Designing a nanobody against an ATP synthase delta/epsilon subunit domain

The site posed a problem of mixed chemistry. Its strands and loops placed hydrocarbon side chains, which shed water readily, beside charged and polar groups, which need new partners when buried. A binder had to accommodate both.

The target was the N-terminal domain-containing protein of the ATP synthase F1 delta/epsilon subunit type from Bacteroidota: MEVHIISPEGDVFQGTADAVFLPGTLGGFEVLDGHAPLVSTLGKGQVLVRRAAGFSDARMREGLAPQGEGTELSLEVSSGVAQTSEGRLTVLID

The starting binder was a nanobody of 114 residues: QVQLVESGGGLVQAEGSLRLSCLVSGDTIEYHNLGWYRQAPGKQREFVARITVLDITKYADSVRGRFTISKDNSKKTLYLQMGSLQPEDTAVYYCRLVSFESYWGQGTQVTVSS

Co-folded model of the target and the binder:
């Protein structure tokens, strides 16, 4: 699944992931490859990006570092919007 | 290499209208946040408007209700429709494409006479 996380200051993350956990305003949820199209508002919480193969092929903002032996990336958000379309997950955060 | 070229500036009377265009080459615009900024003589560059990948817009308070940002992904073009122009809107207007880096156009002059 292609993932693109964007903030007002610029791109935060772009790469592939196995799963992304999102802090939906109605409750946390996880997006996997092949997820039905959705648009969801995000509340305060953490976005967790997971890839078993790691993130060596990904681009990410300075200061972000994967954890869990390079398989997990976490970032704190105050609000946002997430959309899936055509095998892509786009996350706009604040 | 990504390049941005603004056009559509010029001299206009107060209360007039202009439409600015920004043609992007070297990349698509579909997956990038895009924006307009302006710089008046002797001032710092300031935010005017932006449009996100999901078509969510934001405006500076000074232009809200008068300016409209839009884009056409197939033409790789960002637009700024400026209405009810005032002399205070006189500036060089720049478009911006945001990725991990920011790309800027060379700017187009807008001059609003009283």
């Amino acid at each position: 699944m292609e993932v693109h996380i964007i903030s007002p200051e610029g791109d935060v993350f772009q790469g592939t992931a196995d799963a992304v956990f999102l802090p939906g305003t109605l409750g946390g949820f996880e997006v996997l490859d092949g997820h039905a199209p959705l648009v969801s508002t995000l509340g305060k919480g953490q976005v967790l990006v997971r890839r078993a193969a790691g993130f060596s092929d990904a681009r990410m903002r300075e200061g972000l570092a994967p954890q869990g032996e390079g398989t997990e990336l976490s970032l704190e958000v105050s609000s946002g919007v997430a959309q899936t379309s055509e095998g892509r997950l786009t996350v706009l955060i604040d | 290499q990504v390049q941005l070229v603004e056009s559509g500036g010029g001299l206009v009377q107060a209360e007039g209208s202009l439409r600015l265009s920004c043609l992007v080459s070297g990349d698509t615009i579909e997956y990038h946040n895009l924006g307009w900024y302006r710089q008046a003589p002797g001032k710092q560059r300031e935010f005017v408007a932006r449009i996100t990948v999901l078509d969510i817009t934001k405006y500076a308070d000074s232009v809200r209700g008068r300016f409209t940002i839009s884009k056409d992904n197939s033409k790789k073009t960002l637009y700024l429709q400026m209405g009810s122009l005032q002399p205070e809107d006189t500036a060089v207007y720049y478009c911006r494409l945001v990725s991990f880096e920011s790309y800027w156009g060379q700017g187009t002059q807008v001059t609003v006479s009283s």

All structures were computed, and every effect reported here rests on a model's assessment of the interface, not on measurement. Residues are numbered sequentially along each chain, without an antibody numbering scheme. Mutations were always in the binder, and each mutant was built from and compared with the parent sequence, meaning the best design up to that point.

Mutant 1. N33S in CDR1 was paired with I56V in CDR2. N33 had grazed target I6, S7 and L92, while I56 had lightly touched target V81 and L92. Introducing the pair lowered the predicted affinity. No reliable bound arrangement emerged, so new contacts could not be read. Both side chains had been shortened, and this mutant alone could not separate their effects.

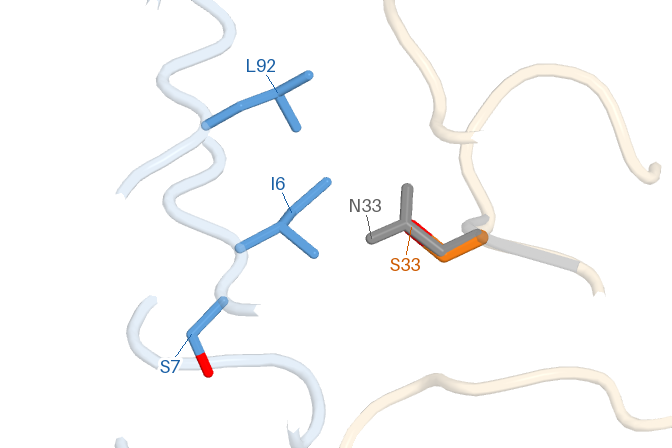
N33S, laid onto the parent's pose near target I6, S7 and L92, with the old side chain gray, the new one orange and target residues blue. In every panel, a dashed line is a polar contact in that particular model; some don't hold up in repeat predictions, and the text doesn't count them.

Mutant 2. N33S was made alone, replacing the amide at the edge of target I6, S7 and L92 with a small hydroxyl side chain. Carrying it, the binder was predicted to be weaker than the parent sequence. Again the model could not place it with confidence. Serine may have been too small and polar for this spot, and it sufficed to explain the previous result without I56V.

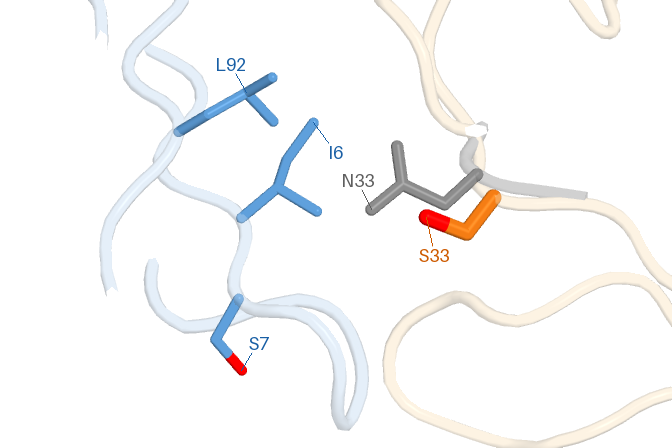
N33S with target I6, S7 and L92.

Mutant 3. Y31E and N33L changed CDR1, where Y31 had rested against target R88 and N33 had skimmed target I6, S7 and L92. Together they had essentially no effect on predicted binding. E31 formed a salt bridge with R88, and L33 packed against I6. Either these plausible contacts added little, or a gain at one position offset a loss at the other.

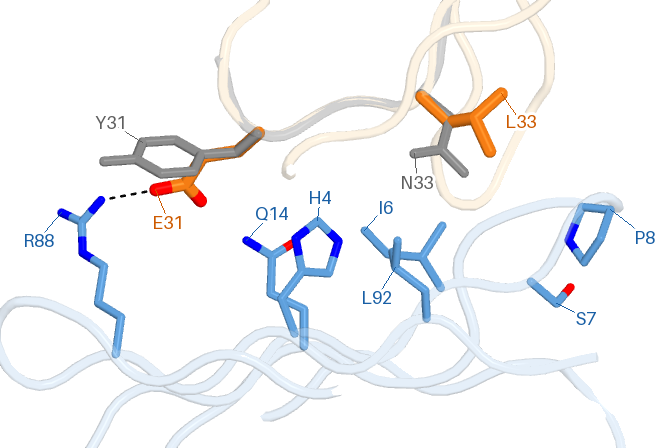
Y31E and N33L, with target residues including I6, L92 and R88.

Mutant 4. S99R and F100Q altered CDR3. S99 had shared a backbone-to-backbone hydrogen bond with target D11, and F100 had lain against target D11 through Q14, R59 and M60. With both mutations, modelled binding came out weaker than for the parent sequence. No convincing pose was found. Losing a broad aromatic contact was a plausible cause, but the bulky, charged arginine could also have contributed.

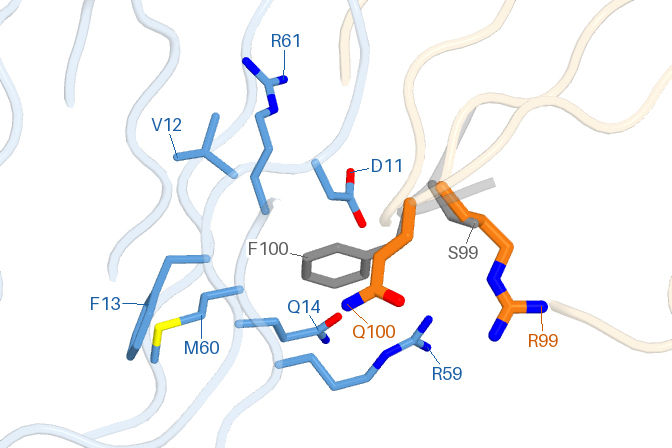
F100Q and S99R, laid onto the parent's pose beside target D11 through Q14 and R59 through R61.

Mutant 5. N33S was combined with F100Y, which added a hydroxyl to the ring lying against target D11 through Q14, R59 and M60. N33 had only brushed target I6, S7 and L92. The bottom line was poorer predicted binding, with no dependable pose. Since N33S had done this by itself, the result said little about tyrosine at position 100.

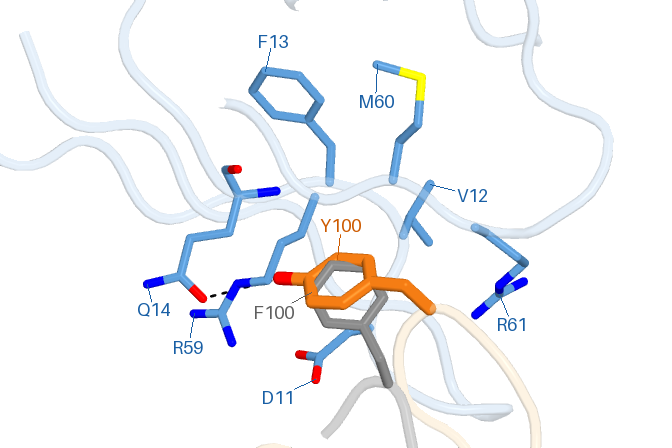
F100Y with target D11 through Q14 and R59 through R61.

Mutant 6. V53P replaced a CDR2 valine that had packed against target I6 and T90. Introducing it left the predicted affinity about the same. Proline kept I6 and exchanged T90 for target L92. Elsewhere, binder N33 gained a hydrogen bond to the target S7 backbone, while binder V98 lost its packing on target G10. Either compact nonpolar residue apparently served, and the parent sequence was retained.

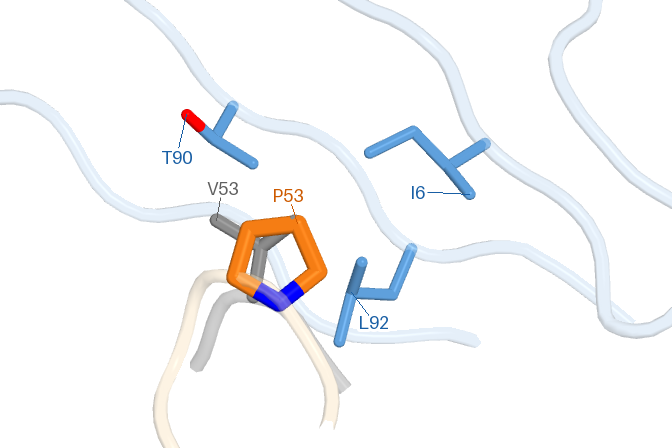
V53P with target I6, T90 and L92.

Mutant 7. L54F in CDR2 came with V98A in CDR3. L54 had covered target V81, Q83, T90 and L92, and V98 had sat against target G10. Carrying both, the binder was predicted to be stronger, and it became the parent sequence. F54 covered the same patch, whereas A98 only grazed target E9, G10 and D11. Binder N33 and R96 gained hydrogen bonds to the backbone of target S7 and E9, respectively. The ring may have filled the patch better, or alanine may have let the binder settle closer; neither mutation was isolated.

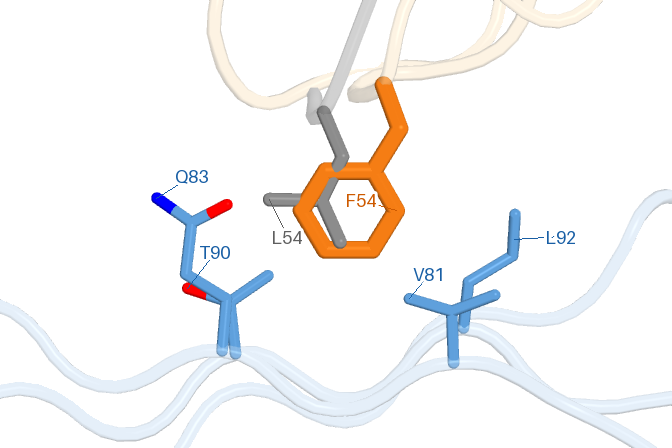
L54F with target V81, Q83, T90 and L92.

Mutant 8. T52S removed a methyl group from a CDR2 residue that had leaned on target L92. The mutation made no real difference to computed binding. Serine barely reached L92, which suggested that this small contact contributed little. T52 stayed.

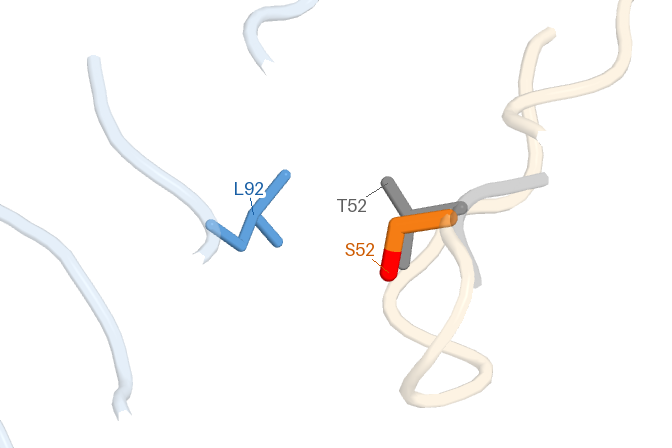
T52S with target L92.

Mutant 9. N33V replaced the amide now hydrogen-bonded to the target S7 backbone with a branched hydrocarbon. With it, predicted binding came out far stronger, and the mutation was carried forward. V33 packed against target P8 and G10. Binder Y31 gained packing on target H4 and T90 and a hydrogen bond to target R88, although binder R96 lost its bond to target E9. Close nonpolar fit seemed worth more here than the hydrogen bonds given up. Shape probably mattered too, since the longer leucine, tested alongside Y31E in an earlier parent, had packed on target I6 without a net gain.

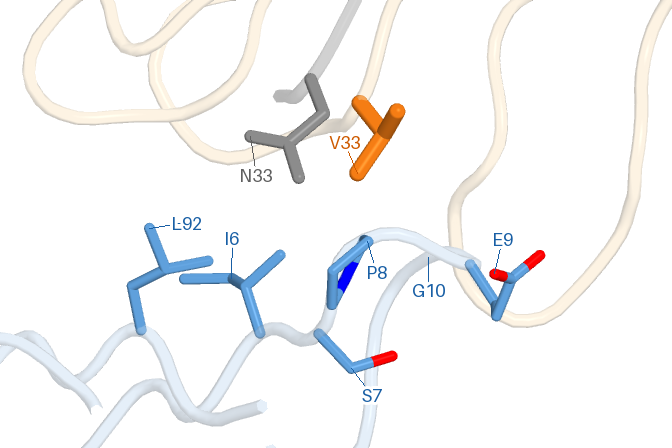
N33V with target I6 through G10 and L92.

Mutant 10. F54I put a branched aliphatic side chain in place of the ring covering target V81, Q83, T90 and L92. In short, predicted binding was far poorer. I54 kept the rest of the patch but lost T90. Binder Y31 also lost its contacts with target H4, R88 and T90, and the return of the bond from binder R96 to target E9 did not compensate. The broad ring probably helped seat CDR1 as well as CDR2, so hydrophobicity alone was not enough.

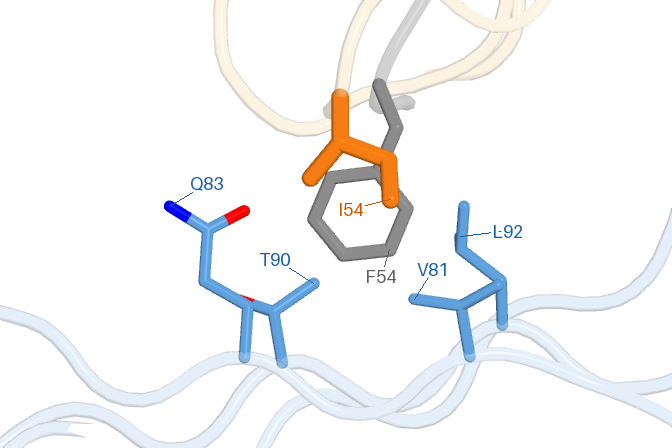
F54I with target V81, Q83, T90 and L92.

Mutant 11. H32R changed a CDR1 histidine that had hydrogen-bonded to target D11. Introducing it raised the predicted affinity, giving a new parent sequence. R32 formed a salt bridge with D11, and binder E101 formed another with target R59. Binder R50 gained packing on target P8, while binder Y31 gained target I6 but lost its hydrogen bond to target R88. Arginine, longer and more reliably positive than histidine, was probably the better partner for the carboxylate.

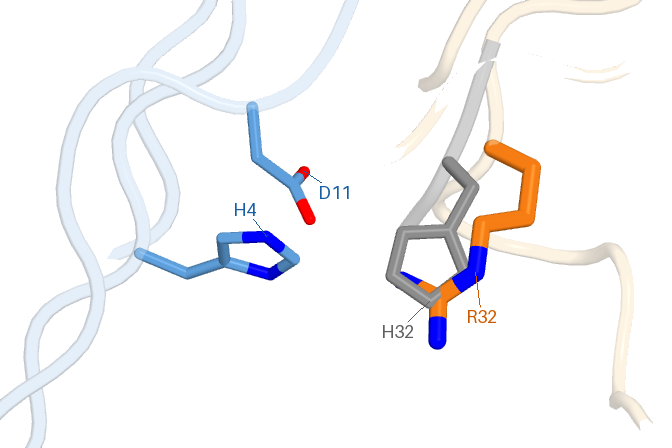
H32R with target D11 and H4.

Mutant 12. V33N and A98S placed polar side chains where V33 had packed on target P8 and G10 and A98 had grazed target E9 and G10. Carrying both, the binder was predicted to be far weaker than the parent sequence. N33 recovered its hydrogen bond to the target S7 backbone, S98 remained marginal, and binder Y31 lost its packing on target H4, I6 and T90. This largely mirrored mutant 9, making the loss of valine the likelier cause, although A98S was not tested alone.

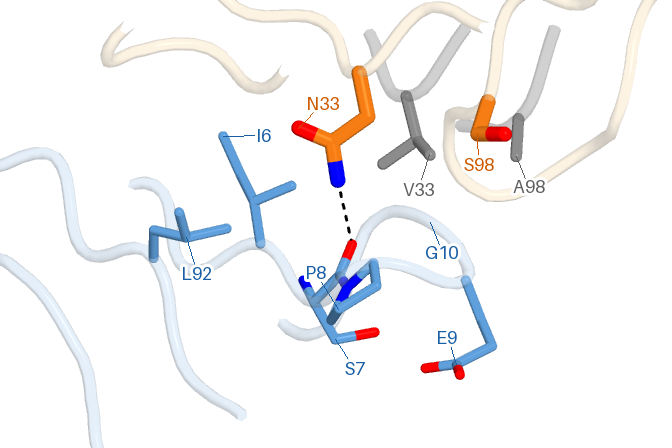
V33N and A98S with target I6 through G10 and L92.

Mutant 13. Y31H in CDR1 was paired with S102E in CDR3. Y31 had lain against target H4, I6 and T90, while S102 had made no persistent contact. The pair had little effect on modelled binding. H31 retained only H4, and E102 found no steady partner. Either the lost packing was dispensable or the two mutations offset each other.

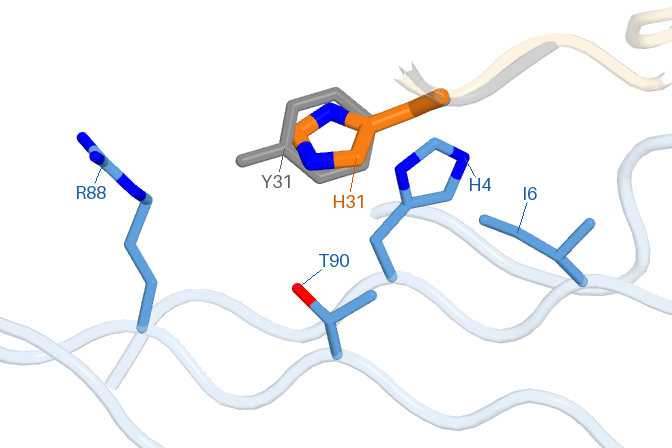
Y31H with target H4, I6, R88 and T90.

Mutant 14. S102E was made alone, adding a negative charge where serine had had no lasting contact with the target. With it, predicted binding came out about equal to that of the parent sequence. Glutamate likewise stayed unengaged. This suggested that Y31H had also been nearly neutral, and neither mutation was kept.

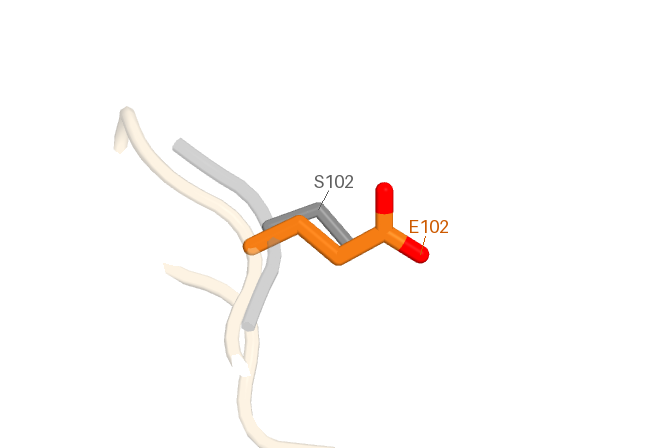
S102E, with no target residue close enough to be drawn.

Mutant 15. Y31F removed the hydroxyl from the ring resting on target H4, I6 and T90. The upshot was that computed binding was essentially unaffected. Phenylalanine preserved the same packing, so the hydroxyl seemed unnecessary in this parent sequence. Y31 remained.

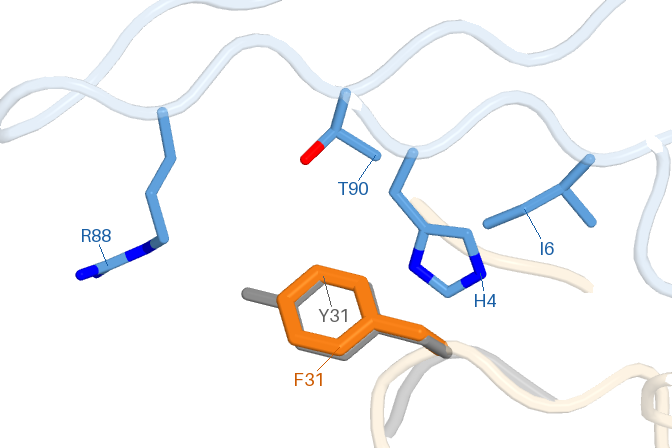
Y31F with target H4, I6, R88 and T90.

Mutant 16. F100M substituted a flexible thioether for the CDR3 ring, which had packed on target D11 through Q14 and R59 through R61; the residue's backbone had also hydrogen-bonded to D11. Introducing the mutation lowered the predicted affinity. Methionine kept that bond and its packing on D11, R59 and M60, but lost V12, F13, Q14 and R61. A narrow chain apparently could not cover both strand and loop as the flat ring had.

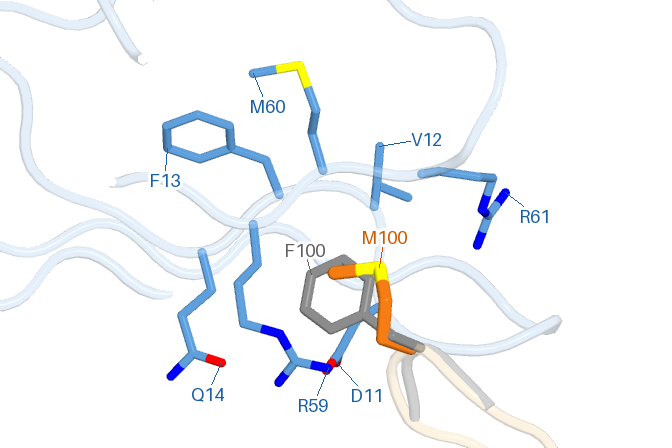
F100M with target D11 through Q14 and R59 through R61.

Mutant 17. A98G deleted a methyl group that had only skimmed target E9 and G10. Carrying it, the binder was predicted to be about as strong as the parent sequence. Glycine stayed in light contact, while binder V33 gained packing on E9 and binder R96 hydrogen-bonded to the E9 backbone. These added contacts did not explain the unchanged outcome, and A98 was retained.

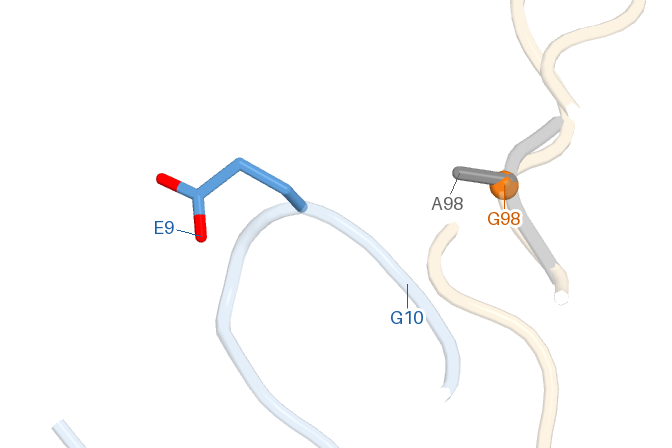
A98G with target E9 and G10.

The best design overall was mutant 11, carrying H32R, N33V, L54F and V98A. It had a confidently modelled interface and was predicted to bind far better than the starting nanobody.

Its sequence was: QVQLVESGGGLVQAEGSLRLSCLVSGDTIEYRVLGWYRQAPGKQREFVARITVFDITKYADSVRGRFTISKDNSKKTLYLQMGSLQPEDTAVYYCRLASFESYWGQGTQVTVSS

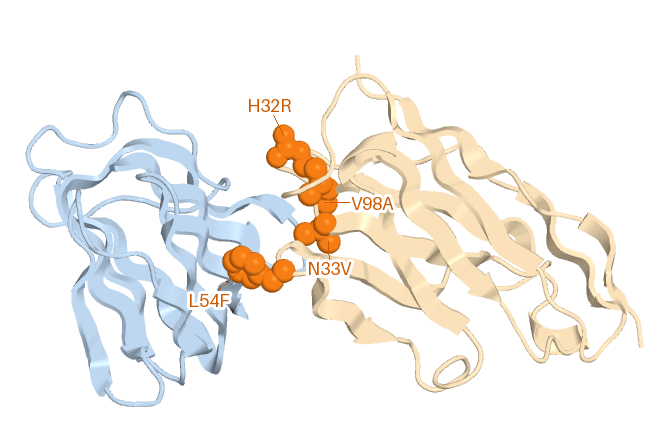
The whole final complex, with the target pale blue, the binder pale orange and the side chains that differ from the start as orange spheres.

For this target, the predictions favored an interface carried by binder positions 32, 33, 54 and 100. Position 54 called for an aromatic ring over target V81, Q83, T90 and L92, and position 100 for another spanning target D11 through Q14 and R59 through R61. Position 33 was best filled by a compact, branched nonpolar side chain against target P8 and G10. Arginine at 32 suited target D11, which also made hydrogen bonds to the binder backbone at 99 and 100, while binder E101 paired with target R59.

Binder positions 31, 52, 53 and 102 tolerated the substitutions tried, and position 98 accepted alanine or glycine. The predictions argued against serine or asparagine at 33, isoleucine at 54 and methionine at 100. They also gave no reason to trade close nonpolar packing at 33 for a hydrogen bond, or to add charge at 102, where it had no partner.